Side-chain substitutions in a nanobody against a PIN domain

The nanobody covered a patch of a PIN domain-containing protein from the Patescibacteria group, where a loop running from a helix into a strand lay beside an acidic helix end. Hydrophobic side chains, exposed backbone and charged groups shared this surface. All structures and outcomes here were predicted by computation, and none was measured in the laboratory.

Target sequence: MQYALDTNSILYYLRSQKNLSSYFAAIVEGLEFISLSVITKIELFSYPGLELEEDRKIKEFIEDFKINELDDEIVDKTIEIRKKYKLKLPDAVIAATALANNLILITHNKKDFDKVMGLQIIDPLD

Starting nanobody: EVQLVESGGGLVQAGDSLRLSCTASGRLLFRSLMAWFRQAPGKEREFVSVISRSGSNSDYADSVRGRFSISADSAKNTVYLQMNSLKPEDTAVYYCAVFNRRRPGNYTTSEDYDHWGQGTQVTVSS

Computed backbone of the complex, before any changes:
């Protein structure tokens, strides 16, 4: 199985969120492949008030993840998703990345992503 | 640069046990996998076992499942292969390897591994 994490799911893991799903923790620590959208990387490092120590912690955590760039296929799928579902641009890119690469998206934002046909979702929180 | 040093090989009789160890120097990425492969004379290098950095997830080749046990000591950057009920067919050079998961890959495929040890000889006589 192959997975993608959204920004908040990474933060939940790194901050030891109280209600972290044991299933999600097993995915992060196990043998399964994980990759990220380039949007997720941008969001992780651009949020306001990011401290130097947390920046370093995030860098070390994601160092061996594949970062999926915005190639033509992902751009085209993003356009289709934006037109059909009216998702905000960052969410549409993340969904397009997951669909194009056959990834299961780990996100707590089921409200926005559940409507995207063909997108498999796992909640990182119990 | 990651460097891997295997130890614990030797000559044993069929039915005996042997414990291999592999110590990594340098920094291992959080999601790196550590594995054992083996190569008998005249044969291709074949997968034996793999373990996650936390030690919580592992897999085995069918030919060794139930006889071999892989474990990790993350504090020492060391993995172990406990080999029980050894057979003459287990005679091979055993290699430790590290898979950085920056791209999709198969942990049973030697070509996907990034770093290799020098190998340790295991010889099982009848």
């Amino acid at each position: 199985m192959q997975y993608a994490l959204d920004t908040n799911s990474i933060l939940y893991y790194l901050r030891s969120q109280k209600n972290l799903s044991s299933y999600f923790a097993a995915i992060v620590e196990g043998l399964e492949f994980i990759s990220l959208s380039v949007i997720t990387k941008i969001e992780l490092f651009s949020y306001p008030g990011l401290e130097l120590e947390e920046d370093r912690k995030i860098k070390e955590f994601i160092e061996d993840f594949k970062i999926n760039e915005l190639d033509d296929e992902i751009v085209d799928k993003t356009i289709e998703i934006r037109k059909k579902y009216k998702l905000k641009l960052p969410d549409a890119v993340i969904a397009a990345t997951a669909l194009a690469n056959n990834l299961i998206l780990i996100t707590h934002n089921k409200k926005d992503f559940d409507k995207v046909m063909g997108l498999q979702i796992i909640d990182p929180l119990d | 640069e990651v460097q891997l040093v295997e130890s614990g090989g030797g000559l044993v009789q069929a039915g005996d046990s042997l414990r291999l160890s592999c110590t990594a120097s340098g920094r291992l990425l959080f999601r790196s996998l550590m594995a054992w492969f083996r190569q008998a004379p005249g044969k291709e290098r074949e997968f034996v076992s793999v373990i996650s950095r936390s030690g919580s997830n592992s897999d085995y080749a069918d030919s060794v499942r139930g006889r071999f046990s892989i474990s990790a000591d993350s504090a020492k950057n060391t993995v172990y292969l406990q080999m029980n009920s050894l057979k003459p067919e287990d005679t091979a050079v055993y290699y430790c390897a590290v898979f950085n998961r920056r791209r999709p890959g198969n942990y049973t495929t030697s070509e996907d591994y990034d770093h290799w040890g020098q190998g340790t000889q295991v010889t099982v006589s009848s």

Residues are numbered sequentially along each chain, without an antibody numbering scheme. Each mutant was built on and compared with the template, meaning the best design up to that point.

The first substitution was Ser58→Ala in CDR2, where the serine only grazed the target's Leu31. The mutant ranked better and became the template. Alanine grazed the same leucine and Ser52 lost its packing on target Gly30, so the contacts did not explain the gain.

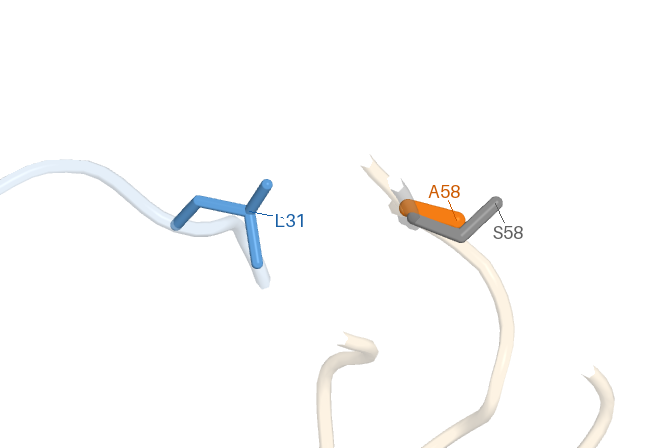
Ser58→Ala beside target Leu31, with the old side chain in gray, the new one in orange and target residues in blue. In every panel, a dashed line is a polar contact in that particular model; only those that persist from model to model count as bonds in the text.

Arg103→Glu reversed a charge in CDR3, at a residue that had brushed the target's Phe33. It came out behind in the prediction. The glutamate formed a salt bridge with target Lys66, but in CDR1 Leu29 left target Glu63 and the backbone hydrogen bond to target Asp64 passed from Arg31 to Phe30. That rearrangement may have cost more than the ion pair supplied.

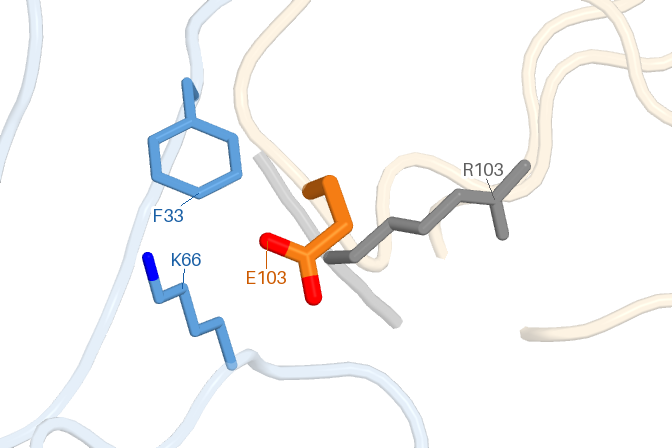
Arg103→Glu with target Phe33 and Lys66.

Arg31→Gln changed a CDR1 residue that hydrogen-bonded to the target backbone at Val28 and Glu32 and lay against Ile34 and Phe65. The mutant ranked far worse. No reliable binding mode emerged, suggesting that this template depended on the long arginine's reach.

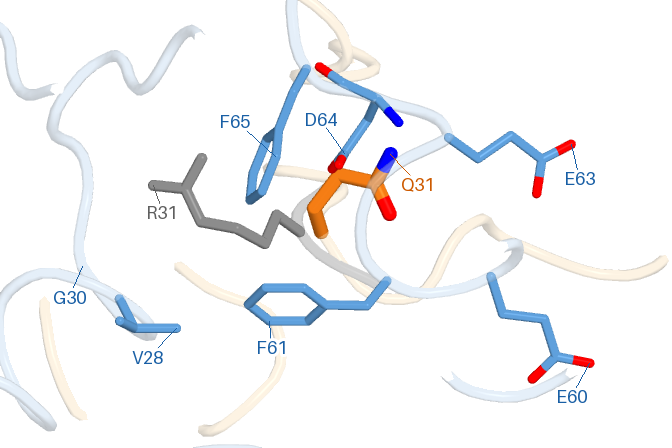
Arg31→Gln laid onto the earlier design's pose, with target residues including Val28, Asp64 and Phe65.

Leu33→Tyr + Asp59→Tyr introduced aromatic rings at a CDR1 position resting on target Leu31 and a CDR2 position just reaching it. The pair was expected to reduce affinity greatly. The complex could not be modelled with confidence; crowding around Leu31 was plausible, but neither tyrosine could be singled out.

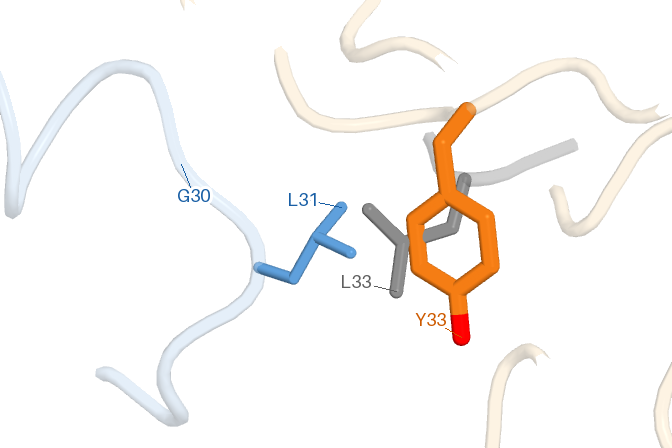
Leu33→Tyr near target Gly30 and Leu31.

Arg31→Gln + Arg103→Glu combined earlier substitutions, replacing both the arginine bonded to the target backbone and the one skirting target Phe33. This mutant came out ahead in the prediction and became the template. Gln31 hydrogen-bonded to the backbone of target Ile34 and packed against Ile34 and Phe65, while Glu103 paired with Lys66. The binder's Phe30 gained contact with target Val28, and its Arg27 switched salt-bridge partner from Glu63 to Asp64. Each substitution had done poorly alone, so the benefit belonged to the combination, perhaps because glutamine suited the CDR1 arrangement that accompanied Glu103.

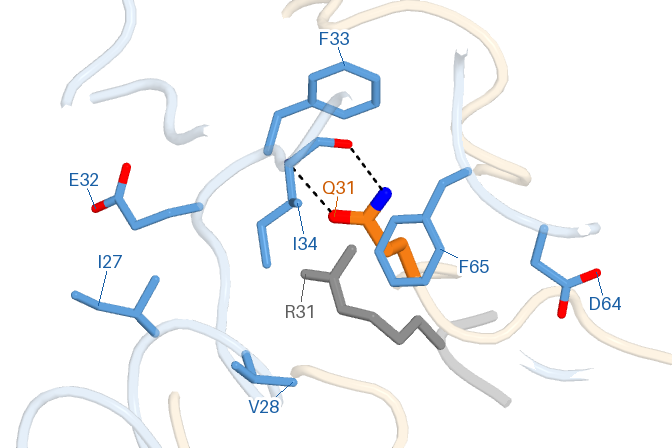
Arg31→Gln with target residues including Val28, Glu32, Ile34 and Phe65.

Phe30→Asp replaced a CDR1 ring nestled among the target's Tyr13, Val28, Phe61, Asp64 and Phe65. The result ranked far worse, and the nanobody had no dependable placement. A carboxylate was probably costly to bury among hydrophobic side chains and next to another acid.

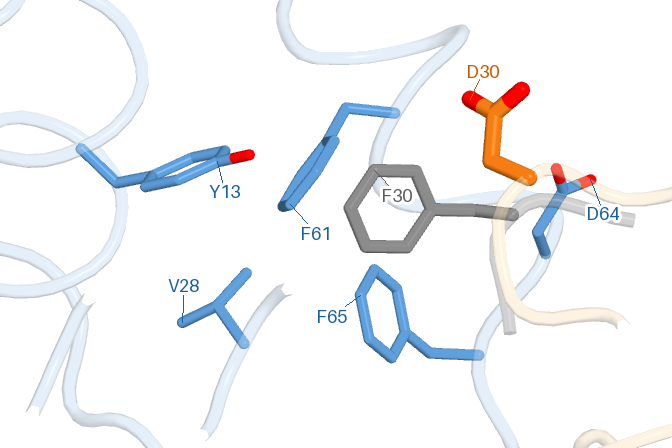
Phe30→Asp laid onto the earlier design's pose, among target Tyr13, Val28, Phe61, Asp64 and Phe65.

Glu103→Pro exchanged the side chain that lay along target Lys66 and paired with its charge. A large drop in affinity was predicted. The model settled on no trustworthy complex. Proline could not form the salt bridge, and its ring may also have constrained CDR3.

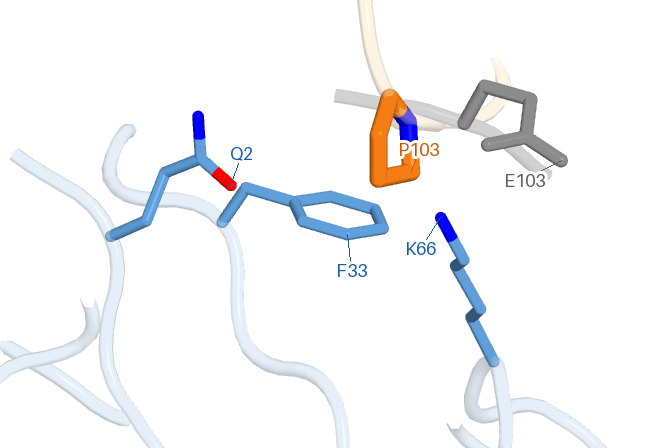
Glu103→Pro laid onto the earlier design's pose, near target Gln2, Phe33 and Lys66.

Gln31→Arg + Asn57→Lys altered the glutamine bonded to target Ile34 and a CDR2 asparagine lying over target Gly30 and Leu31. It fell far behind in the prediction. Lys57 kept the asparagine's contacts, and Arg31 regained its bonds to the Val28 and Glu32 backbone. However, the binder's Phe30 lost packing on target Asp64 and Phe65, and its Arg101 moved from Phe33 to Leu31. Arginine at 31 may again have conflicted with Glu103, though this mutant alone could not separate the substitutions.

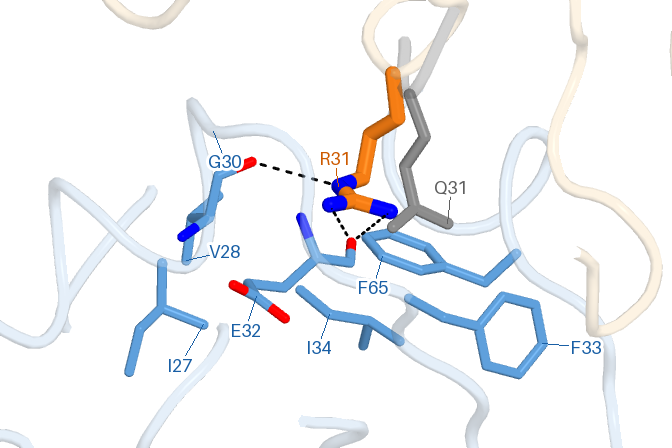
Gln31→Arg with target residues including Val28, Glu32, Ile34 and Phe65.

Arg101→Tyr changed a CDR3 residue that hydrogen-bonded to the target backbone at Gly30, Leu31 and Glu32 and leaned on Phe33. The mutant ranked much worse. Tyrosine packed on Glu32 and Phe33 but kept only the backbone bond to Leu31. A single hydroxyl was probably a poor stand-in for a guanidinium group, which can donate to several carbonyls at once.

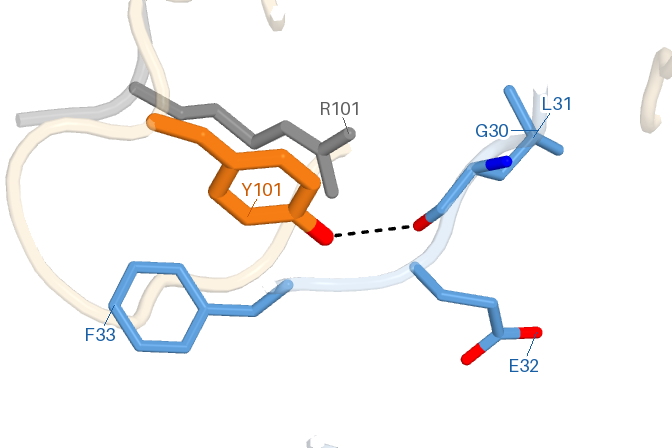
Arg101→Tyr beside target Gly30, Leu31, Glu32 and Phe33.

Asn57→Lys was then made alone, at the residue covering target Gly30 and Leu31. It was expected to enhance affinity and was carried into the template. Lysine touched the same residues, and the binder's Gln31 gained packing on target Phe33. A positive charge may have suited this acidic neighborhood, although no new salt bridge appeared. The result also pointed to Gln31→Arg as the liability in the earlier pair.

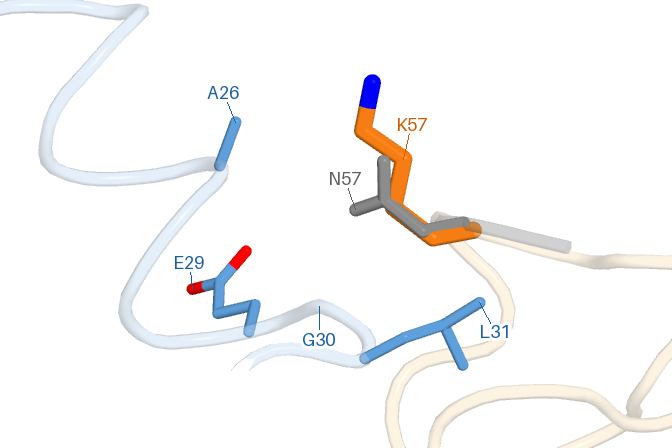
Asn57→Lys near target Ala26, Glu29, Gly30 and Leu31.

Lys57→Asn + Glu103→Gln neutralized both the lysine over target Gly30 and Leu31 and the glutamate paired with target Lys66. The mutant came out far behind in the prediction. Asn57 kept the loop contacts, but Gln103 only skimmed Phe33 and Lys66, and both Gln31 and Arg101 of the binder lost their packing on Phe33. Undoing the lysine's gain and breaking the salt bridge probably both contributed.

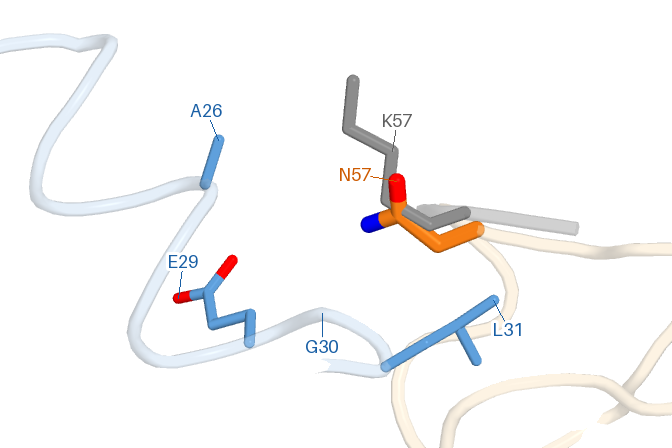
Lys57→Asn near target Ala26, Glu29, Gly30 and Leu31.

Phe30→Ser put a small polar group in place of the ring held by target Tyr13, Val28, Phe61 and Phe65. This was expected to reduce affinity sharply. Serine made only glancing contact with Phe61, Asp64 and Phe65, and the binder's Arg102 lost its hydrogen bond to the Glu63 backbone. Since serine is uncharged, the missing hydrophobic bulk seemed sufficient to cause a large loss.

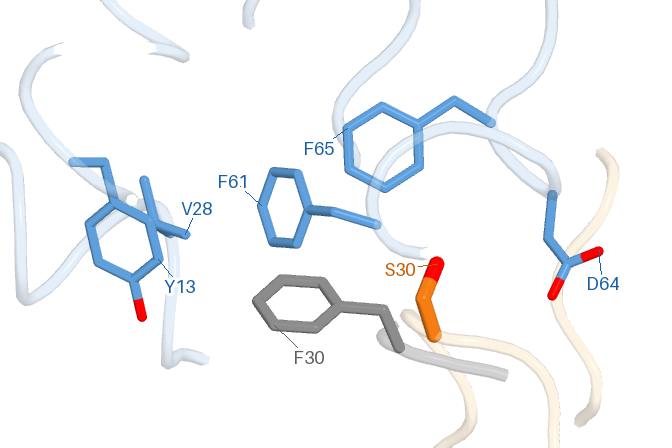
Phe30→Ser among target Tyr13, Val28, Phe61, Asp64 and Phe65.

Ser52→Glu changed a CDR2 serine that hydrogen-bonded to the backbone of target Glu29 and sat against Gly30. It ranked far worse, with no credible pose. Glutamate was probably too long for this close approach, could not donate the hydrogen bond, and brought negative charge toward Glu29.

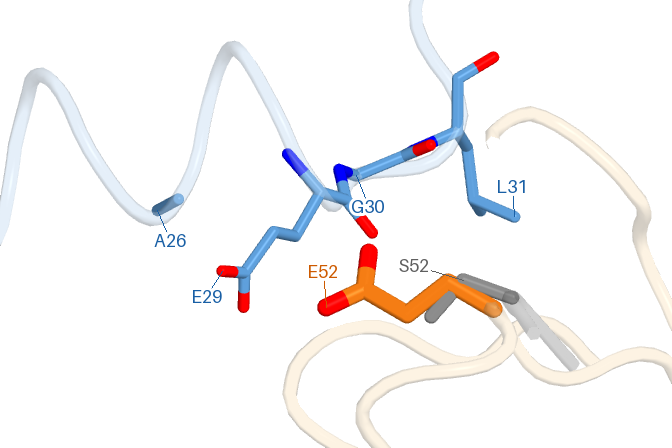
Ser52→Glu near target Ala26, Glu29, Gly30 and Leu31.

Phe30→Val placed a branched aliphatic side chain where the ring spanned the target's hydrophobic patch from Tyr13 to Phe65. The mutant ranked worse, though less severely than those with aspartate or serine. Valine kept the packing on Phe61, Asp64 and Phe65 and the backbone bond to Asp64, but reached neither Tyr13 nor Val28. The site appeared to reward both hydrophobicity and size.

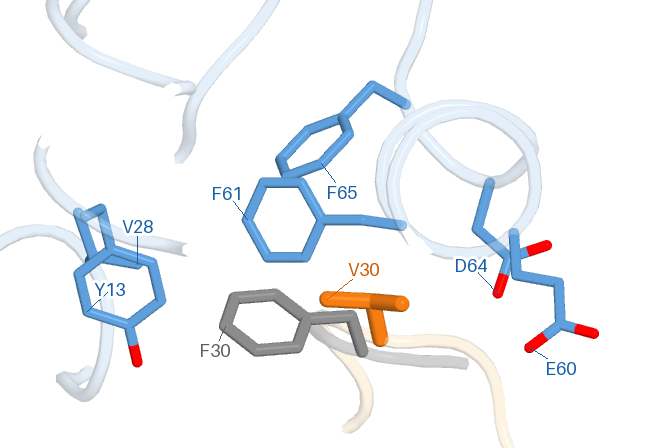
Phe30→Val with target residues including Tyr13, Val28, Phe61 and Phe65.

Arg102→Lys exchanged basic residues at a CDR3 position hydrogen-bonded to the backbone of target Glu63. Predicted affinity was essentially unchanged, and the template kept its arginine. Lysine preserved the bond and added packing on Asp64, suggesting that either long, positive donor could serve.

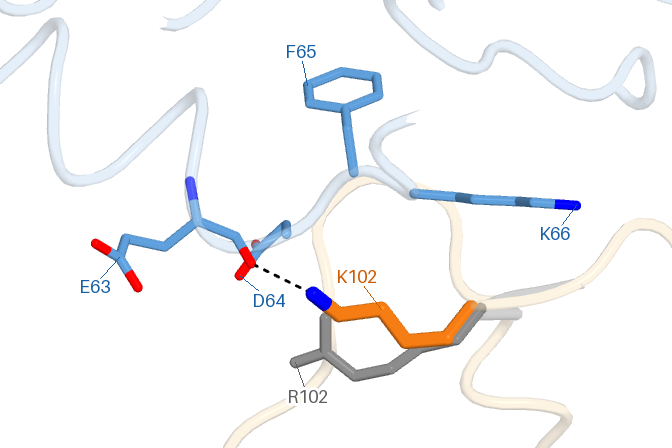
Arg102→Lys beside target Glu63, Asp64, Phe65 and Lys66.

Leu29→Pro replaced a CDR1 leucine resting on target Asp64. It came out behind in the prediction. Proline still touched Asp64, but the binder's Gln31 lost contact with target Phe33 and its Pro104 with target Gln2. The more rigid backbone may have shifted how the nanobody sat.

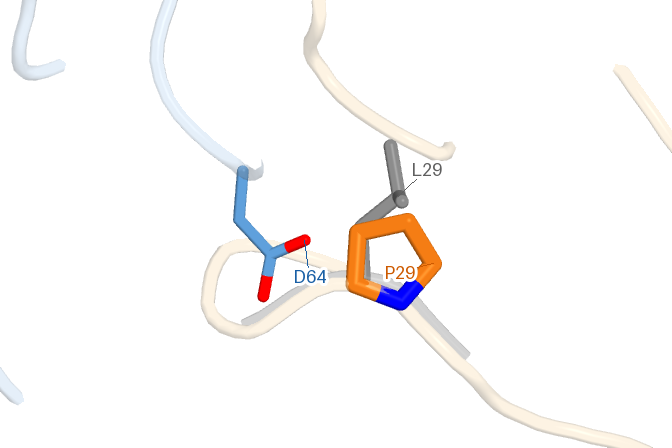
Leu29→Pro beside target Asp64.

The best design overall carried Arg31→Gln + Asn57→Lys + Ser58→Ala + Arg103→Glu. It ranked far better than the starting nanobody, and its interface was predicted with confidence.

Final nanobody: EVQLVESGGGLVQAGDSLRLSCTASGRLLFQSLMAWFRQAPGKEREFVSVISRSGSKADYADSVRGRFSISADSAKNTVYLQMNSLKPEDTAVYYCAVFNRREPGNYTTSEDYDHWGQGTQVTVSS

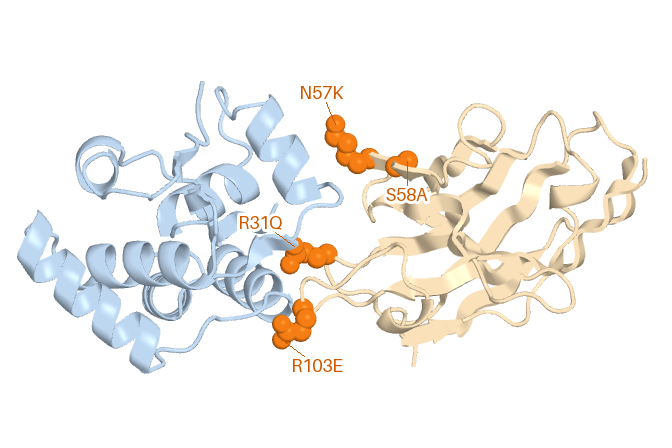
The whole final complex, with the target in pale blue, the nanobody in pale orange and side chains that differ from the start as orange spheres.

On this target, the predictions favored a large hydrophobic side chain at binder position 30, with phenylalanine the best tried against target Tyr13, Val28, Phe61 and Phe65. They favored hydrogen-bond donors along the target's exposed backbone from Glu29 to Glu32, notably the small Ser52 and the long Arg101. Gln31 against target Ile34 and Glu103 against target Lys66 were favored as a pair. Lysine was preferred to asparagine at 57 and alanine to serine at 58, while 102 accepted either arginine or lysine.

The predictions disfavored small or polar residues at 30, glutamate at 52, tyrosine at 101, proline at 29 or 103, tyrosines at 33 and 59 together, and either half of the Gln31 and Glu103 pair without the other.